The starting design was a 117-residue nanobody directed against an MJ0042 family finger-like domain-containing protein from Variovorax. The target sequence used may represent a single domain of that protein.

Target sequence: MALEKMLEVLRERLDVEKARDSQKAVWQAFWNEAQKESGKPIPCPFCFVHTNQVNRIIPLPNEGKVARGRCEVCRNEYRWPDADA

Starting nanobody: EVQLVESGGGLVQTGGSLRLSCTASGSISRFNVMGWYRQVPGTQYELVAGISSSGSTVYEDSVKGRFTISRDNAKNTLYLQMNSLKPEDTGMYYCAGLNVREFTRSWGQGTQVTVSS

Backbone model:
């Protein structure tokens, strides 16, 4: 559903933070493994690039048809279209 | 509390080869993604190579074709075969493991690789 749009936004954020292709690939591999977990935890791209840590994005209430999440550590917010809205 | 310990670093001439090993105190099968990172003091860590539990690999452009990452779950060990070494490959090399369920990254203490011209 909105998972593809969320992934696109998070991958764009890796580019904004100047992640190397190898960093993006490792983040993607972690994402792919995370989708196999029942909670489908979401790794923060900012923290992945800048802190050498893996930190979780926590969902926030939607603003209309826009889904939101915030990293529990760096507090960056991410927004993407939500098809369920 | 999984410990990662690197070995196999050393001094080698340009064009030489080294094989790094990383052994875990627990099972490396717990790591969904493992990798080798390197750092020259005063700089940020650079990912050198990564490998997923399914065997998919990724390499930094500067090492493609020269370095090979592999894992041997039976020996509980991650490897980095480094060929055609250049002075630019000099640095401290760290093994790291990513655990999705715990959402953590474990690091080793590092092994020094020095490539002389």
């Amino acid at each position: 559903m909105a998972l593809e749009k969320m992934l696109e936004v998070l991958r764009e954020r890796l580019d904004v933070e100047k992640a190397r292709d190898s960093q993006k690939a490792v983040w993607q591999a972690f994402w792919n493994e995370a989708q196999k977990e029942s909670g489908k935890p979401i790794p923060c791209p900012f923290c992945f690039v800048h802190t050498n840590q893996v930190n979780r994005i926590i969902p926030l209430p939607n603003e209309g048809k826009v889904a939101r999440g915030r990293c529990e550590v760096c507090r960056n917010e991410y927004r993407w279209p939500d098809a369920d809205a | 509390e999984v410990q990662l310990v690197e070995s196999g670093g050393g001094l080698v001439q340009t064009g030489g080869s080294l094989r790094l090993s990383c052994t875990a105190s627990g099972s490396i099968s717990r790591f969904n993604v493992m990798g080798w990172y390197r750092q020259v003091p005063g700089t940020q860590y650079e990912l050198v190579a990564g490998i997923s539990s399914s065997g998919s690999t990724v390499y930094e452009d500067s090492v493609k074709g020269r370095f090979t990452i592999s894992r041997d779950n039976a020996k509980n060990t991650l490897y980095l075969q480094m060929n055609s070494l250049k002075p630019e490959d000099t640095g401290m090399y760290y093994c790291a493991g990513l655990n999705v369920r715990e959402f953590t990254r474990s690091w080793g203490q590092g092994t020094q690789v020095t490539v002389s011209s």

Residues are numbered sequentially along each chain, not by an antibody numbering scheme. All structures were computed, and each change in binding reflects how a structure prediction model rated the interface, not a measurement.

The nanobody lay along a target helix and reached into the neighbouring loops. In its CDR3, Leu98 packed on target Phe30, Val100 sat against target Phe30, Glu33, Ala34 and Glu37, and Arg101 formed a salt bridge with that Glu37. Binder Phe103 lay between target Phe30 and the loop stretches Pro41 to Pro43 and Val54 to Arg56, while binder Arg105 and Trp107 met target Asn52.

From CDR1, Asn32 and Val33 touched target Glu33 and Ala29, respectively. Near the start of the helix, framework Leu47 rested on target Ser22 and Val26, and CDR2 Val58 on target Ser22 and Ala25. Framework Glu60 made a salt bridge with target Arg20.

## Mutant 1: Leu98Met

Predicted binding was essentially unchanged by Leu98Met in CDR3. Leucine had packed on target Phe30, and the longer, more flexible methionine kept that contact while reaching target Phe48 and Val54. This hydrophobic patch evidently accommodated either side chain, but the extra reach brought no clear benefit. The starting design remained the best so far.

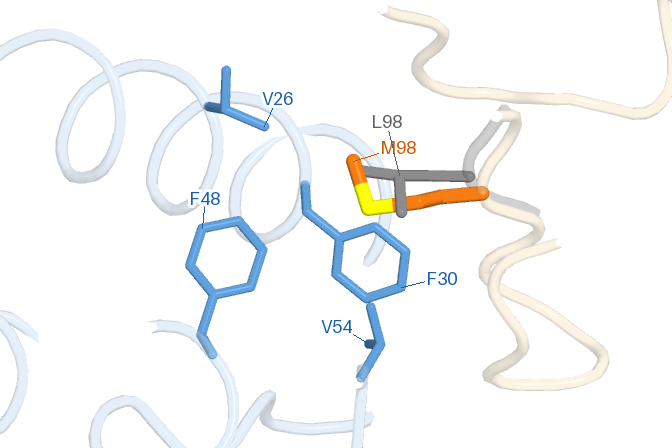
Leu98Met beside target Val26, Phe30, Phe48 and Val54, with the old side chain in gray, the new one in orange and target residues in blue. In every panel, a dashed line is a polar contact in that particular model; the text follows the consensus of the predictions, so the two can differ.

## Mutant 2: Val100Tyr/Phe103Tyr

The CDR3 pair Val100Tyr/Phe103Tyr came out far behind in the prediction and was dropped. Val100 had fitted against the target helix, and Phe103 between target Phe30 and the loops, but the mutant could not be placed reliably. A large ring at 100 may have crowded the helix, or a hydroxyl at 103 may have been buried without a partner. This mutant alone could not separate the two.

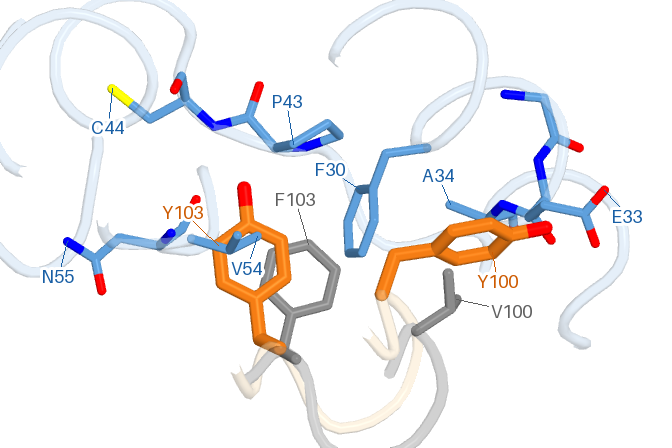
Val100Tyr/Phe103Tyr laid onto the earlier design's pose, with target residues including Phe30, Glu33, Ala34, Pro43 and Val54.

## Mutant 3: Asn99Asp/Glu102Arg

Asn99Asp/Glu102Arg, also in CDR3, improved predicted binding, and this mutant became the best design so far. Residue 99 only grazed target Phe30 before and after, and neither glutamate nor arginine at 102 held a steady contact with the target. Nearby, binder Leu98 gained packing on target Phe48. The rearranged charges may have favored a better-fitting loop shape, but the direct contacts did not explain the gain, and neither substitution was tested alone.

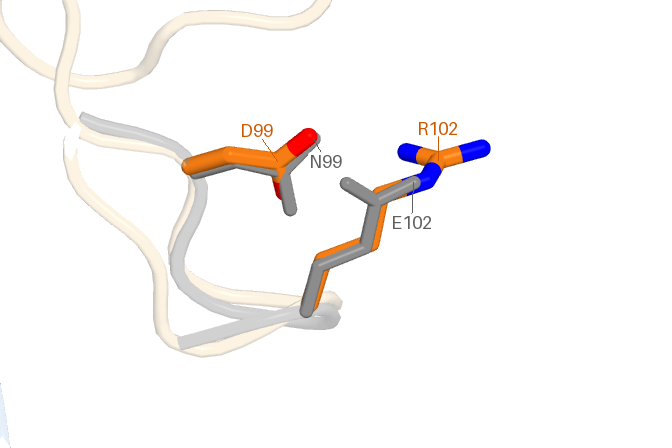
Asn99Asp/Glu102Arg, with no target residue close enough to be drawn.

## Mutant 4: Val58Leu/Leu98Phe

By the model, Val58Leu/Leu98Phe was much less likely to bind than the best design so far, and it was set aside. Val58 in CDR2 had rested on target Ser22 and Ala25, and Leu98 in CDR3 on target Phe30 and Phe48. With both enlarged, no dependable pose emerged. Crowding was plausible at either site, since the small target residues leave position 58 close to the helix backbone and a rigid ring at 98 adapts less readily than methionine.

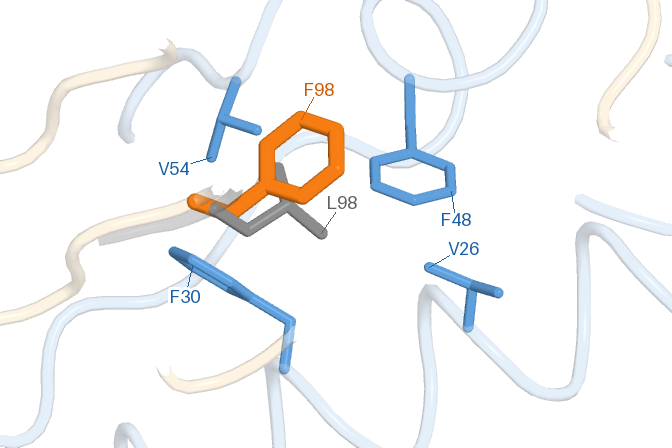
Leu98Phe laid onto the earlier design's pose, near target Val26, Phe30, Phe48 and Val54.

## Mutant 5: Tyr59Ala

Tyr59Ala in CDR2 left predicted binding about where it was. Tyrosine and alanine alike only brushed target Ser22, although binder Leu47 picked up a contact with target Gln23. The ring appeared to contribute little to the interface. With no clear gain, the substitution was not kept.

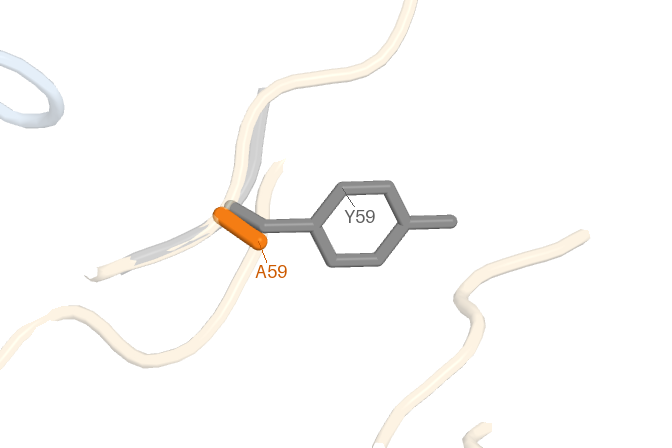
Tyr59Ala, with no target residue near enough to appear.

## Mutant 6: Arg105Met

Arg105Met in CDR3 was predicted to strengthen binding and was carried forward alongside Asp99 and Arg102. Arginine had packed on target Phe48, Asn52 and Val54 and donated a hydrogen bond to the Asn52 backbone. Methionine retained only the packing on Asn52, and binder Leu98 lost touch with target Phe48.

The gain therefore did not come from additional contacts. One possibility is that holding a charged group beside hydrophobic Phe48 and Val54 cost more in lost hydration than the hydrogen bond repaid.

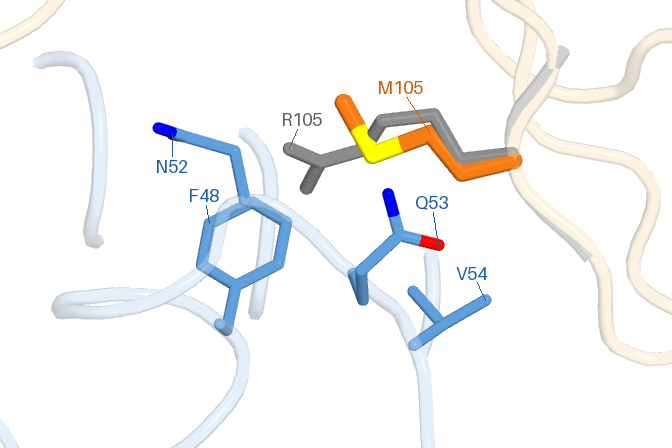
Arg105Met with target Phe48, Asn52, Gln53 and Val54.

## Mutant 7: Val100Tyr

On its own, Val100Tyr sharply reduced predicted binding and was rejected. Valine had nestled among target Phe30, Glu33, Ala34 and Glu37, whereas the tyrosine mutant had no trustworthy pose. The shallow space over Ala34 was probably too small for an aromatic ring. This substitution could thus have accounted for the loss in mutant 2, leaving the effect of Phe103Tyr unknown.

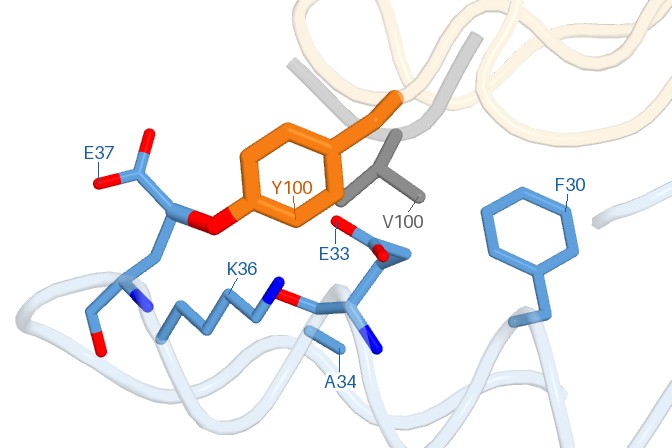
Val100Tyr with target Phe30, Glu33, Ala34, Lys36 and Glu37.

## Mutant 8: Arg101Asn

Arg101Asn in CDR3 was expected to reduce affinity greatly, so arginine stayed. In the best design so far, Arg101 made only glancing contact with target Glu37. Asparagine instead formed a hydrogen bond to target Lys40, and binder Val100 lost its packing on Glu37. Removing a positive charge near that glutamate, or shifting the loop, may have mattered, but these modest contact changes did not fully explain so large a drop.

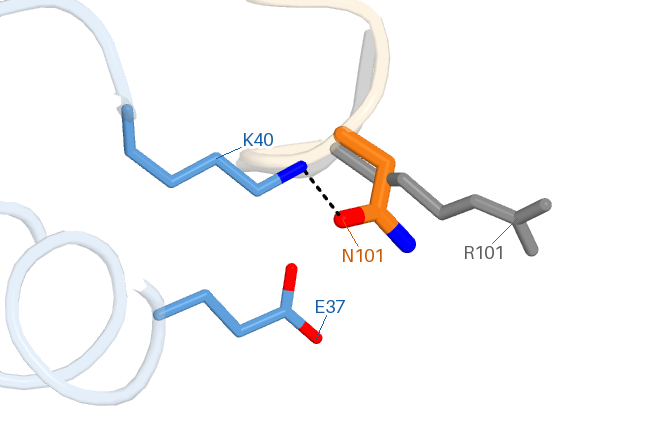
Arg101Asn with target Glu37 and Lys40.

## Mutant 9: Asn32Asp/Leu98Gln

Asn32Asp/Leu98Gln fell far behind in the prediction and was discarded. Asn32 in CDR1 had packed on target Glu33, and Leu98 on target Phe30, but the model found no convincing placement for the mutant. Aspartate would put a negative charge beside a glutamate, and glutamine would bring a polar amide into a hydrophobic patch. Either or both could have been responsible.

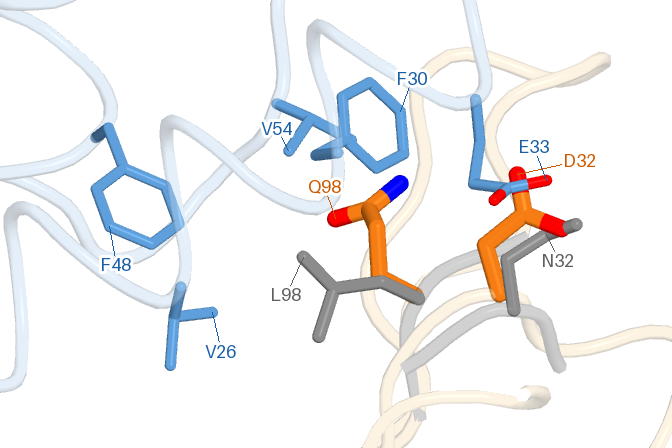
Asn32Asp/Leu98Gln laid onto the earlier design's pose, with target Val26, Phe30, Glu33, Phe48 and Val54.

## Mutant 10: Phe103Asp

Predicted binding dropped steeply with Phe103Asp, which was not retained. The phenyl ring had filled a pocket formed by target Phe30, Pro41, Ile42, Pro43, Val54, Asn55 and Arg56. With aspartate, the pose became uncertain. A short, charged side chain would leave much of this largely nonpolar space empty, and nearby Arg56 apparently offered no adequate compensation.

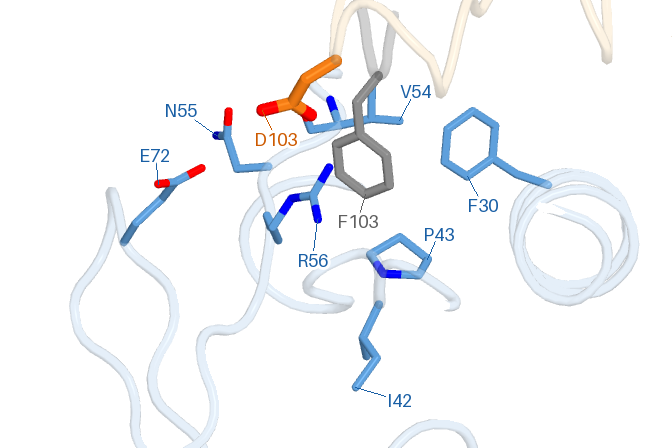
Phe103Asp laid onto the earlier design's pose, with target residues including Phe30, Ile42, Pro43, Val54 and Arg56.

## Mutant 11: Phe103Trp

Phe103Trp was predicted to weaken binding markedly, and phenylalanine was kept. Tryptophan touched the same target residues and added a hydrogen bond to the backbone of target Val54. In the binder framework, Tyr37 gained packing on target Asn52, while Trp107 lost a hydrogen bond to that residue's backbone. The contacts gave no clear reason for the loss, though the larger ring may have strained the fit in a pocket better sized for phenylalanine.

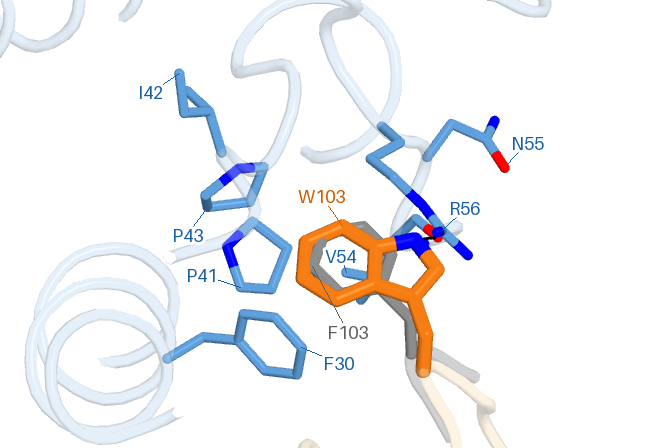
Phe103Trp among target Phe30, Pro41, Ile42, Pro43, Val54, Asn55 and Arg56.

## Mutant 12: Val100Glu

Val100Glu made the nanobody far less likely to bind, by the model, and was dropped. Valine's packing against the target helix gave way to an unresolved pose. Glutamate is longer than valine and would carry a negative charge between target Glu33 and Glu37, so both crowding and repulsion were plausible.

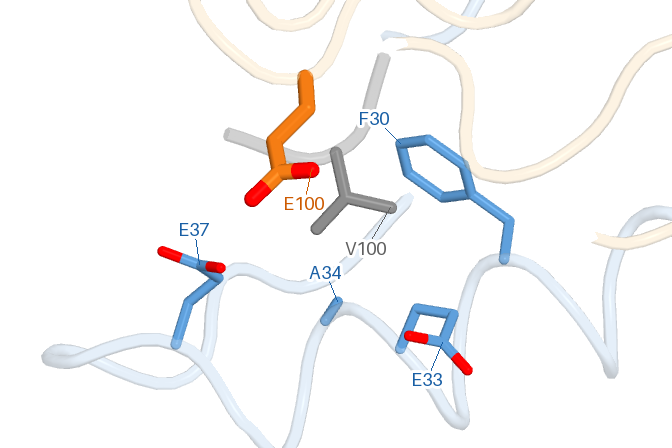
Val100Glu laid onto the earlier design's pose, with target Phe30, Glu33, Ala34 and Glu37.

## Mutant 13: Val100Leu

Val100Leu came out well behind the best design so far in the prediction, by a large margin, and valine stayed. Leucine preserved the hydrophobic character that had suited target Phe30 and Ala34, yet the mutant could not be positioned with confidence. Together with the tyrosine and glutamate results, this pointed to a tight size limit at position 100.

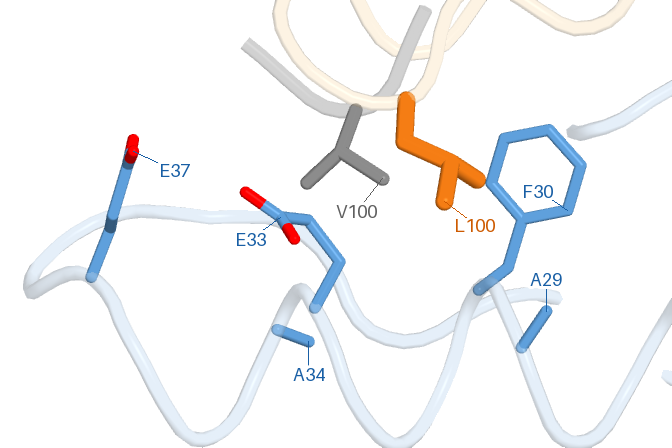
Val100Leu with target Ala29, Phe30, Glu33, Ala34 and Glu37.

## Mutant 14: Val58Gly

Val58Gly in CDR2 was expected to enhance affinity, and it joined the best design so far. Valine had packed on target Ser22 and Ala25, whereas glycine hardly reached Ala25. Elsewhere, binder Val33 gained packing on target Phe30, binder Tyr37 on target Asn52, and binder Leu47 on target Phe48, although binder Trp107 lost its hydrogen bond to the Asn52 backbone.

Removing the side chain may have let the nanobody settle closer to the target. That reading would fit crowding by Leu58 in mutant 4, although that substitution was never isolated.

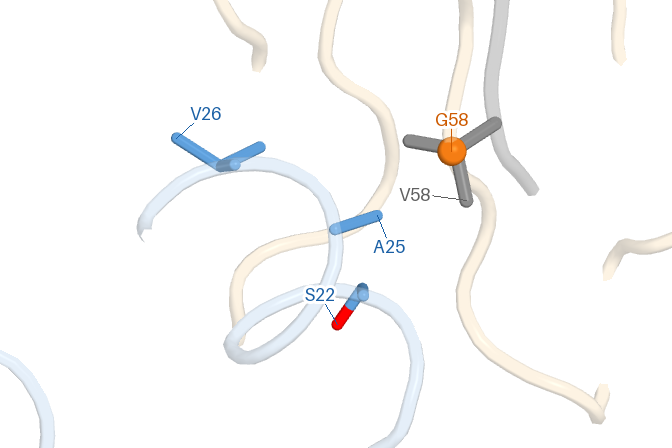
Val58Gly beside target Ser22, Ala25 and Val26.

## Mutant 15: Leu98Met/Val100Ala

Leu98Met/Val100Ala finished about level with the best design so far in the prediction and was not adopted. Leu98 had by now packed on target Phe30 and Val54, and methionine added target Val26 and Phe48. Alanine at 100 kept target Phe30, Glu33 and Ala34 but no longer reached Glu37. Either both substitutions were close to neutral, or a gain from one offset a loss from the other.

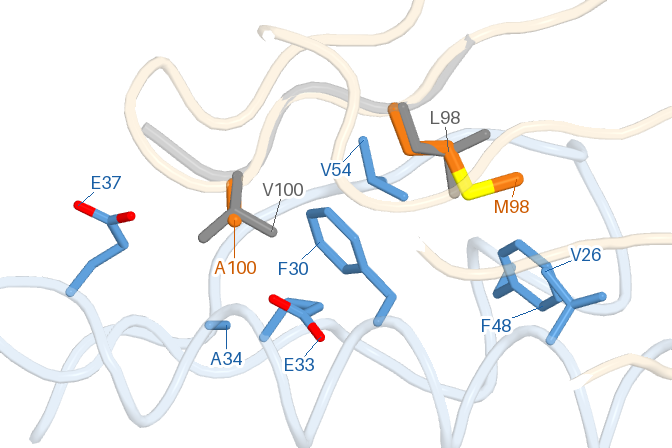
Leu98Met/Val100Ala with target Val26, Phe30, Glu33, Ala34, Glu37, Phe48 and Val54.

## Mutant 16: Leu98Met

Tried alone in the Gly58 background, Leu98Met again made no appreciable difference to predicted binding, so leucine remained. Methionine extended leucine's contacts to target Val26 and Phe48. Binder Ser53 also gained a hydrogen bond to target Glu33, and binder Arg101 a salt bridge with target Glu37, without evident benefit. The similar outcomes of this mutant and the preceding one implied that Val100Ala was roughly neutral, at least alongside Met98.

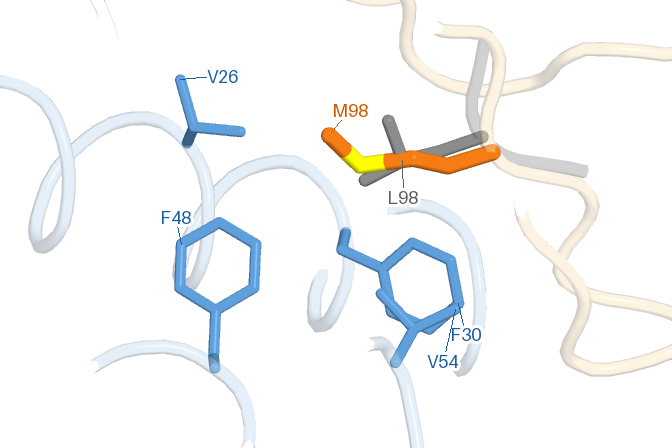
Leu98Met with target Val26, Phe30, Phe48 and Val54.

## Mutant 17: Phe103Glu

Phe103Glu greatly reduced predicted binding and was rejected. Phenylalanine had been enclosed by target Phe30, Pro41, Pro43 and Val54 to Arg56, while the glutamate mutant yielded no reliable pose. Although longer than aspartate, glutamate probably had the same drawback of burying a carboxylate where a flat, nonpolar ring had fitted.

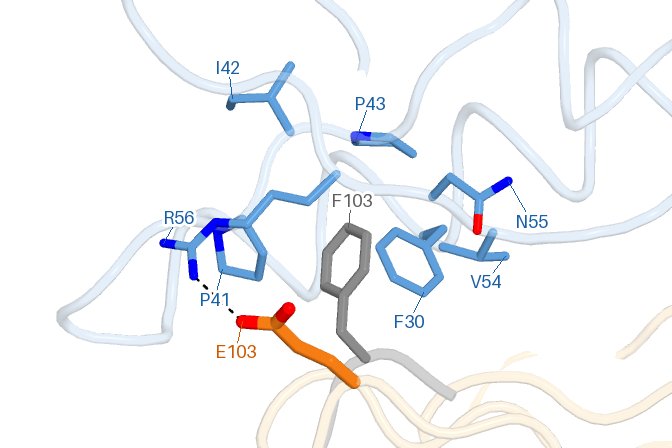
Phe103Glu with target Phe30, Pro41, Ile42, Pro43, Val54, Asn55 and Arg56.

## The resulting design

The best design overall was mutant 14, carrying Val58Gly/Asn99Asp/Glu102Arg/Arg105Met. It came out far ahead of the starting nanobody in the prediction, and its interface was modelled with confidence.

Final nanobody: EVQLVESGGGLVQTGGSLRLSCTASGSISRFNVMGWYRQVPGTQYELVAGISSSGSTGYEDSVKGRFTISRDNAKNTLYLQMNSLKPEDTGMYYCAGLDVRRFTMSWGQGTQVTVSS

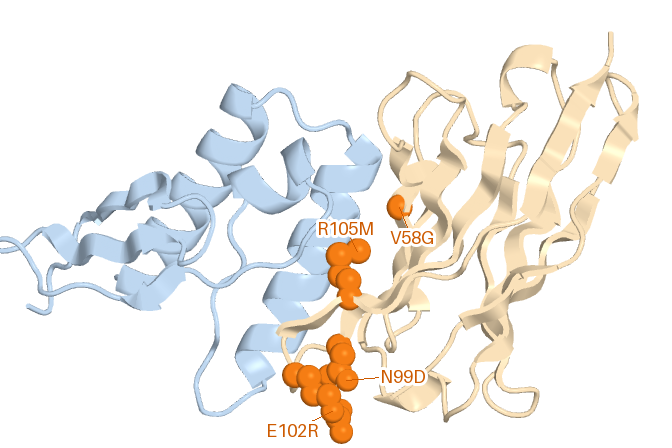
The whole final complex, with the target in pale blue, the nanobody in pale orange and side chains that differ from the start as orange spheres.

## What the target wants from a binder

The predictions favor an interface centred on target Phe30, surrounded by binder Val33, Leu98, Val100 and Phe103. Position 103 is best served by phenylalanine in the pocket between the helix and loops, where both acids and the larger tryptophan were strongly disfavored. Position 100 calls for a small nonpolar side chain, valine or possibly alanine, rather than leucine, tyrosine or glutamate. Position 98 accepts leucine or methionine. Phenylalanine and glutamine there fared badly, but only in combination with other substitutions.

Around this core, the model prefers glycine to valine at 58, facing target Ala25, and methionine to arginine at 105, beside target Asn52 to Val54. It also favors keeping Arg101 near target Glu37, and the Asp99/Arg102 pair, although the contacts explain neither preference well.

The framework supplied the rest of the final modelled interface. Binder Leu47 packed on target Ser22, Gln23, Val26 and Phe48 and made a backbone hydrogen bond to Ser22, while binder Tyr37 and Trp107 packed on target Asn52. Binder Glu60 and Lys64 formed salt bridges with target Arg20 and Asp21, respectively, and binder Asp61 lay close to the like-charged Asp21. None of these framework positions was varied, so their individual importance is unknown.

Overall, the predictions favor a close, mostly nonpolar fit with complementary charges at the edges. They argue against added bulk facing the helix, acidic side chains in the core, and treating extra contacts or hydrogen bonds as a gain in themselves.